Designing a minibinder against Mediator of DNA damage checkpoint protein 1-like

Our target comes from Amniota, and this sequence may be just one domain of it: MQLRHVRTLLTPQYGRKSYMVKGMAFSPDSTKIAIGQTDNIIYVYKIGEEWGDKKVICNKFIQTSAVTCLLWPAENIIVFGLAEGKVRLANTKTNKSSTIYGTDSFVVSLTSNVSGKGILSGHADGTIVRYFFDDEGSGESQGKLVTHPCPPYALTWASSSVVAAGCDKKIIAYGKEGHIIQTFDYSRDPLEKEFTTAVTSPGGQSVVIGSYDRYGA

Our starting binder has 88 residues: SSEIRIFILWNKKGKWFIQEVPVEEIPDLDEEDQMLAIALLLQMMRGGKVKIKKTKDGRVIIRVTIGNSEYEFDMPLKDFKKLYGLSQ

Predicted starting complex, target first:
């Protein structure tokens, strides 16, 4: 695997030029990409073979507010969050979408557990909500898990912990009952920026968290 | 110049340990940690688009925009399929 930092030559391929991308996910068979943008639409594109290939749209899901985050946990199933606080499911085979659950607070993050049978949503009021498809929680409750001290834009579900972080520059690991296990405090680091993103390894034993300067440097 | 900081956490016996990894040092990580860091960068998209090309010799090239920077990843198709599981 090779990584290169390529500067300055930006050419749009997927997504609409005038709108900010808020979320993306690859299909399980790696042939498609779903893009959620601030235009209230989820587009599903077939991945092209060459630079400059014409965009091929497979699906279009029009929503009532901005799509803020997006997962593709199963072959025909996209799960996404809306600015209005709803967490919804889009079926790429039927072209229909429906609400899984709703809150009154802007969805800022969305992640699935290692098994893919549960999801977490993070909200602007700090709440972290846990939901299990088909009641597969195995003794874990559904609903509000904990209120994080700030909007948990970085949110991921590892094997033993829910790891959350945001603008207070702290990373908190929560147990399955919402109790704090550990805190990593970067609030006094003059170089630290806001935590924006987190992902978990397939085995649930590793997490990567990213921070980004919102004010541009 | 990168506007991004990346932190790897790993769990040992129920306790988390943390280390910052500069973006330019991602190629020096173990393969599994590289893949996880790439999945993070793909999720951090800001102000731009993603471009993906599948070559005839079975490789995948991804370009992603984060802020004013564009990152390019070159990997075998089998490694690209692993990113699906990491982006959940």

The site consists largely of strands. The binder's first strand pairs with the target around Gln205 to Ser211, and its fifth pairs with the target's N-terminal strand. Its second helix rests against target Thr197, Val199 and Val208, and its third reaches target Phe26 to Pro28.

Every structure and binding effect here is a prediction, and nothing has been measured. Each candidate carries substitutions in the binder and is compared with the reference, the best design so far.

We begin with R5V and W16N, which together are predicted to bind far more weakly. On the first strand, Val5 cannot make the arginine's salt bridges to target Asp189 and Glu192. On the second, Trp16 lies across target Ala158, Ser161, Phe184 and Gln205 to Val207, whereas the small asparagine reaches only Gln182 and Phe184. Either loss could be responsible, and the starting design stays the reference.

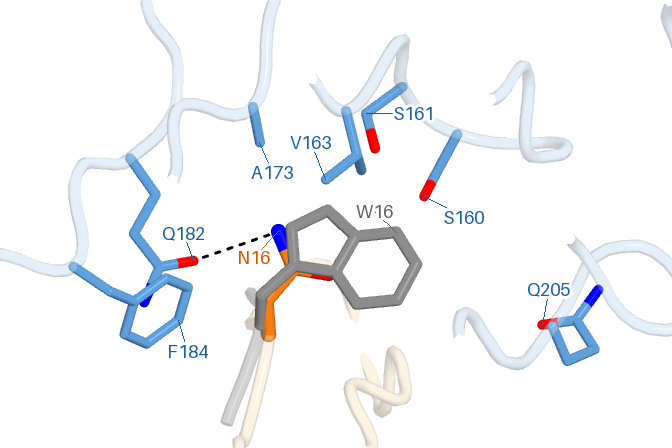
W16N near target Ser161, Gln182 and Phe184, with the old side chain gray, the new one orange and target residues blue. Only one of the repeated predictions is pictured each time, with dashes for its possible hydrogen bonds; the description keeps to bonds found in a majority of the models.

Next, Y84Q and G85Q, in the third helix, outperform the reference in silico. Tyr84 touches target Ser27 and Pro28 and hydrogen-bonds to the backbone of Pro73. Gln84 stays against Ser27 and Pro28 but bonds to the backbones of Phe26 and Trp72, which may suit a flexible amide. Position 85 has no lasting target contact either way, though replacing glycine could steady the helix. We cannot divide the credit, and both substitutions are carried forward.

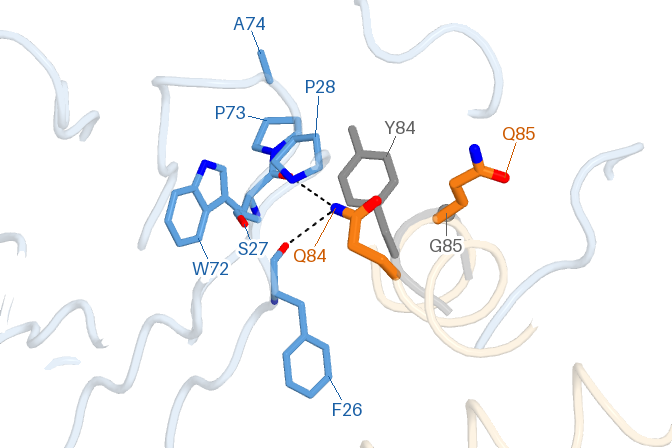
Y84Q and G85Q beside target Phe26, Ser27, Pro28, Trp72 and Pro73.

L40V, in the second helix, is expected to help. Valine keeps the leucine's contacts with target Thr197, Val199 and Val208 and gives up Ala198, Ile209 and Gly210. Perhaps a smaller side chain lets the helix settle more comfortably against the strands. The gain comes even though binder Arg5 loses its salt bridges. This candidate becomes the reference.

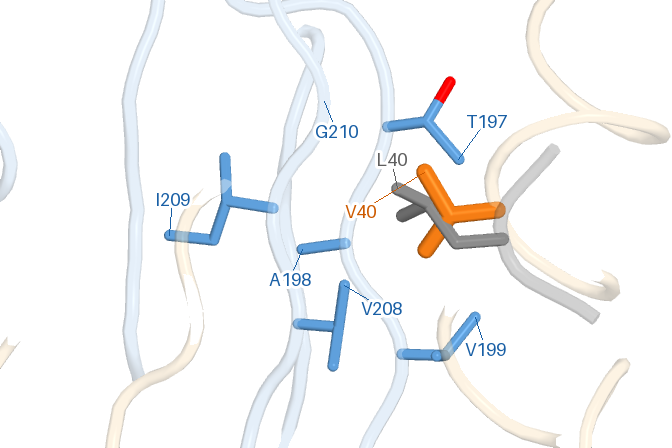
L40V facing target Thr197, Val199 and Val208.

The pair I52Q and S69D underperforms in silico. Ile52, on the third strand, sits among hydrophobic target residues Phe26, Ile33 and Ile47; the polar glutamine leaves them and only grazes Trp51. On the fifth strand, Asp69 keeps the serine's hydrogen bond to target His5 and adds one to Thr8. Lost hydrophobic packing is the likelier cause, though neither substitution is tested alone, and neither is kept.

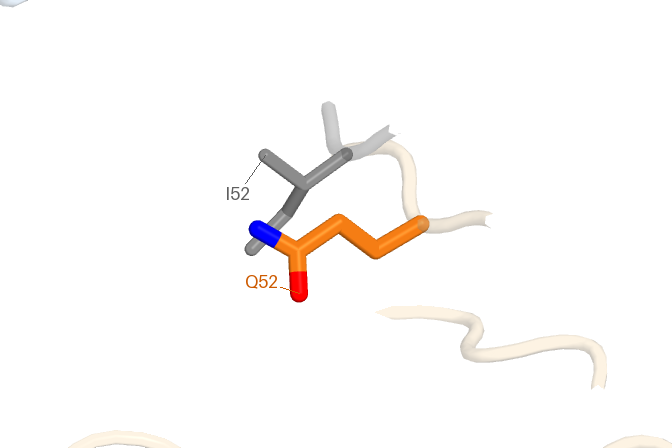
I52Q, with the old binder overlaid on the new pose and no target residue near enough to draw.

With F7Y, the binder is predicted to bind more weakly. This first-strand ring still lies against target Tyr186 and Phe195, and now also touches Ile209 and hydrogen-bonds to Lys193. The contacts offer no clear explanation, although partly burying a hydroxyl may cost more than its bond repays. Phe7 stays.

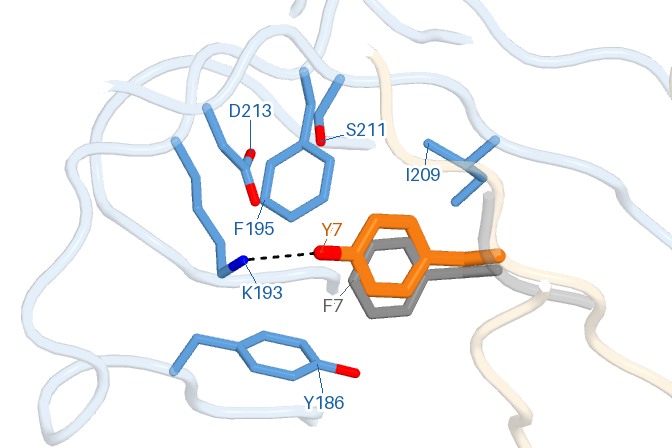
F7Y among target Tyr186, Lys193, Phe195 and Ile209.

W16Y is expected to hurt. Tyrosine preserves the hydrogen bonds to target Ser161 and Gln182 and the contact with Phe184, but trades Ala158 and Gln205 to Val207 for Val163 and Ala173. Asparagine abandoned that same surface, which suggests that it takes the broad indole of tryptophan to span this site.

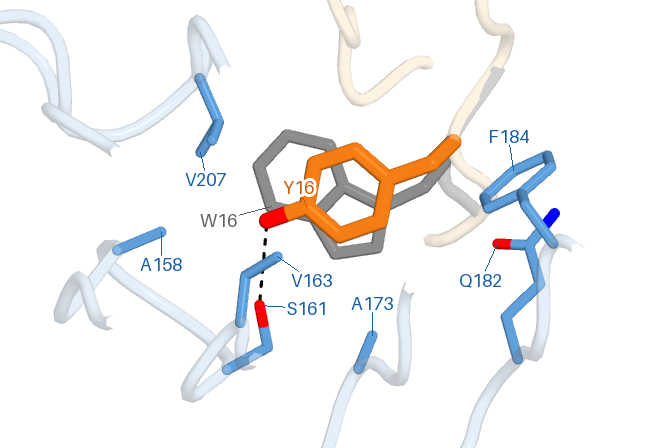
W16Y with target Ala158, Ser161, Val163, Phe184 and Val207.

Combining E3G and I4V at the start of the first strand gives weaker predicted binding. Position 3 keeps its backbone hydrogen bond to target Asp213, and position 4 still touches Tyr212, while binder Ser2 loses touch with that ring. Glycine may loosen the strand's end, but the pair leaves the cause open, and we keep neither.

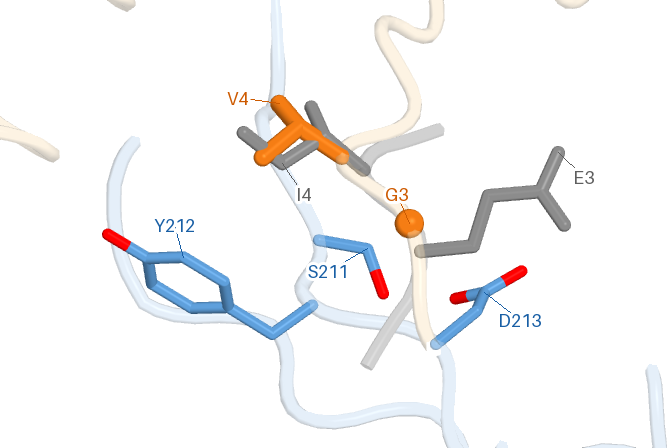
E3G and I4V alongside target Ser211, Tyr212 and Asp213.

N11W, farther along that strand, underperforms the reference in silico. Tryptophan keeps the asparagine's backbone pairing with target Gln205 and adds contact with Ser160, while binder Trp16 stops packing against Ser161. A bulky ring may fit this polar spot poorly or disturb its neighbor, so Asn11 remains.

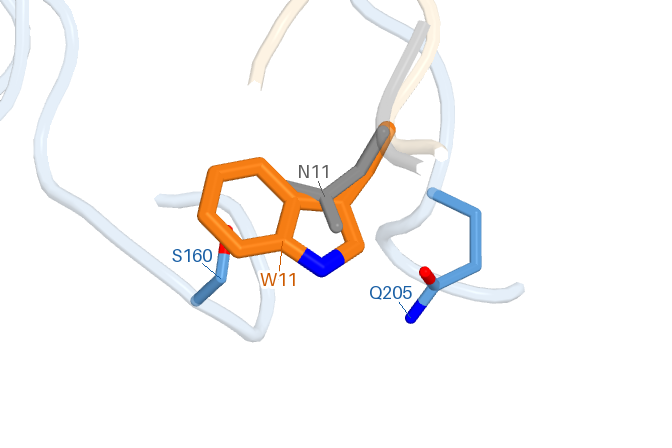
N11W next to target Ser160 and Gln205.

For L36A, in the second helix, the prediction is weaker binding. Leucine covers target Val199, Ser201 and Val208, and alanine no longer reaches Val199. Binder Leu42 also loses target Met24 and Phe26. Unlike the trimming at position 40, this one probably removes useful hydrophobic packing, and the reference stands.

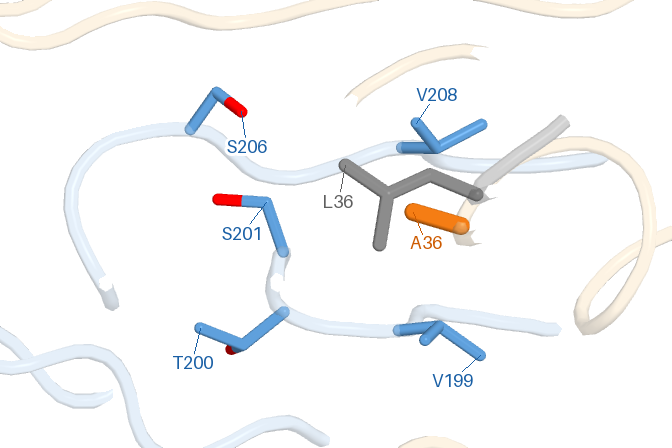
L36A opposite target Val199, Ser201 and Val208.

On the third strand, K53R is expected to hurt. Lysine lies along target Glu49, Glu50 and Trp51. Arginine keeps the charge and those contacts, reaches Gly48, and hydrogen-bonds to the backbones of Glu50 and Trp51. These additions do not explain the result, and we retain lysine.

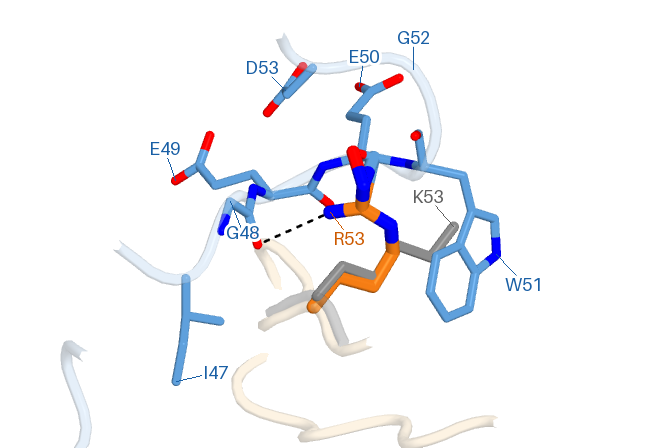
K53R along target Gly48, Glu49, Glu50 and Trp51.

The candidate with R63H, on the fourth strand, is predicted to bind more weakly. Histidine still touches target Trp51 and removes a positive charge near target Arg7, which might seem attractive. Arginine may simply lie better against the indole, though the contacts cannot establish that. Arg63 is kept.

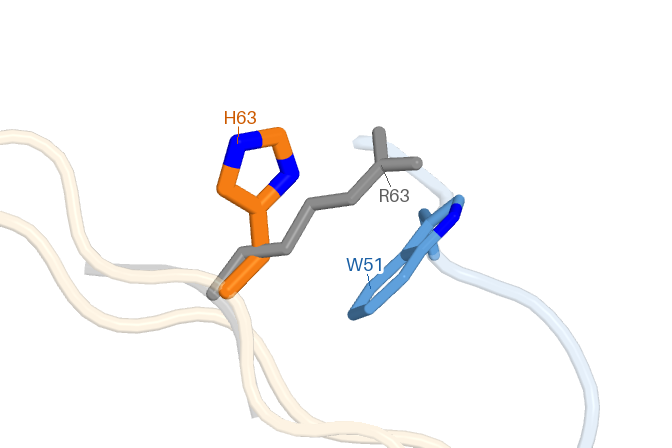
R63H against target Trp51.

S87L, in the third helix, is expected to make little difference. Serine only brushes target Leu71, whereas leucine rests against Phe26. A new hydrophobic contact so near the binder's C-terminus apparently adds little, and the reference is unchanged.

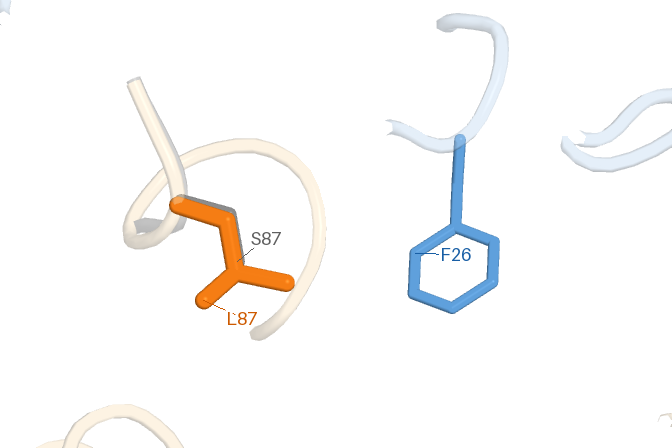
S87L near target Phe26.

Together, L9M and M75P underperform by a wide margin in silico. On the first strand, Met9 keeps the leucine's contacts with target Phe184 and Ile209 and extends to Val163 and Ile171. On the fifth, Pro75 loses the methionine's contact with target Met1. Proline lacks a backbone NH and could distort this pairing strand, making it the likelier culprit, but Met9 is not cleared. Both are dropped.

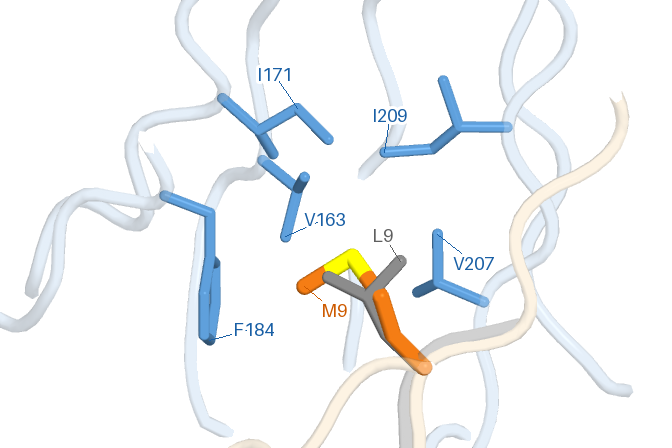
L9M among target Val163, Ile171, Phe184, Val207 and Ile209.

K53A with L86V is expected to hurt. Ala53 still touches target Glu50 and Trp51, but loses Glu49 and brings no positive charge to this acidic loop. In the third helix, Val86 contacts target Val199 in place of Pro202. Either change could matter, and neither is carried forward.

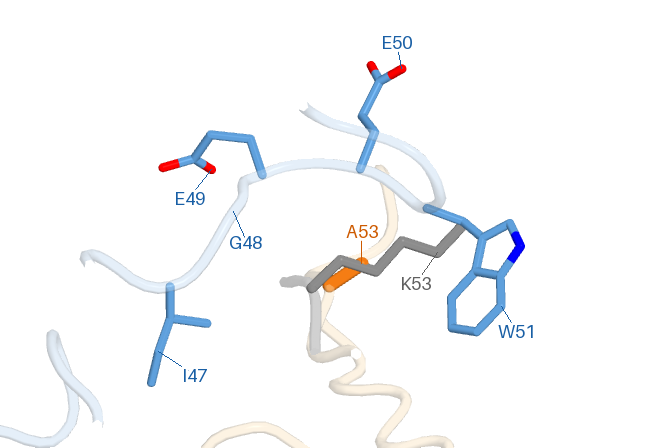
K53A beside target Glu49, Glu50 and Trp51.

V40I is predicted to bind more weakly. Isoleucine keeps the valine's contacts and, like the original leucine, reaches target Ala198. Binder Leu41 loses target Leu3, and binder Leu42 loses Met24 and Phe26. Both larger residues fare worse than valine, suggesting that space under this helix is limited.

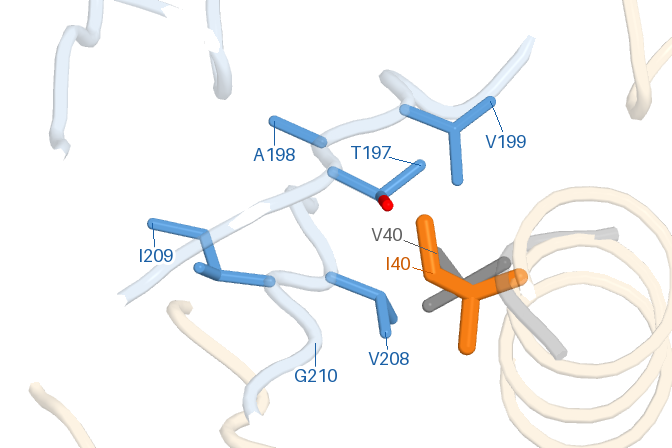
V40I facing target Thr197, Ala198, Val199 and Val208.

The best design overall therefore carries L40V, Y84Q and G85Q. It far outperforms the start in silico, with a confidently predicted interface: SSEIRIFILWNKKGKWFIQEVPVEEIPDLDEEDQMLAIAVLLQMMRGGKVKIKKTKDGRVIIRVTIGNSEYEFDMPLKDFKKLQQLSQ

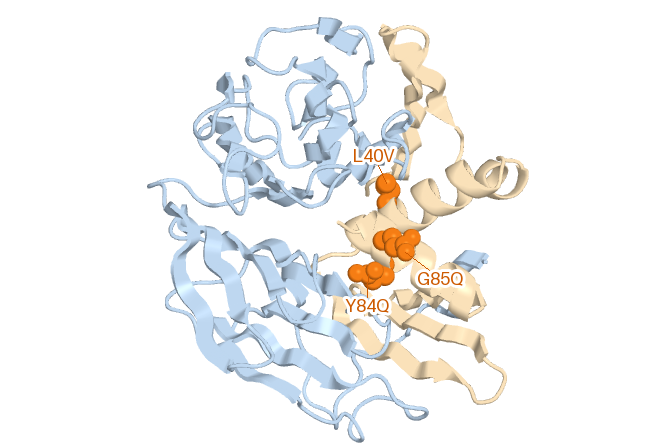
The final complex, with the target pale blue, the binder pale orange and side chains that differ from the start as orange spheres.

So what does this target want? The predictions favor a binder that pairs its backbone with both target stretches, Gln2 to Arg7 and Gln205 to Asp213. On that frame, they favor the binder's broad Trp16 over target Phe184 and Val207, and its nonpolar Phe7 against target Tyr186 and Phe195. The second helix does best with a long hydrophobic Leu36 and a compact Val40 over target Val199 and Val208.

Evidence from paired substitutions is less certain, but supports a hydrophobic binder residue 52 near target Phe26 and Ile47, and glutamines at binder positions 84 and 85, the former bonding to target backbone. Around target Trp51, the binder's Lys53 and Arg63 are preferred to the alternatives tried.

The predictions argue against bulk at binder positions 11 and 40, smaller residues at 16 and 36, a hydroxyl at 7 and, more tentatively, proline or glycine in the pairing strands. On this surface, extra contacts alone do not promise tighter predicted binding.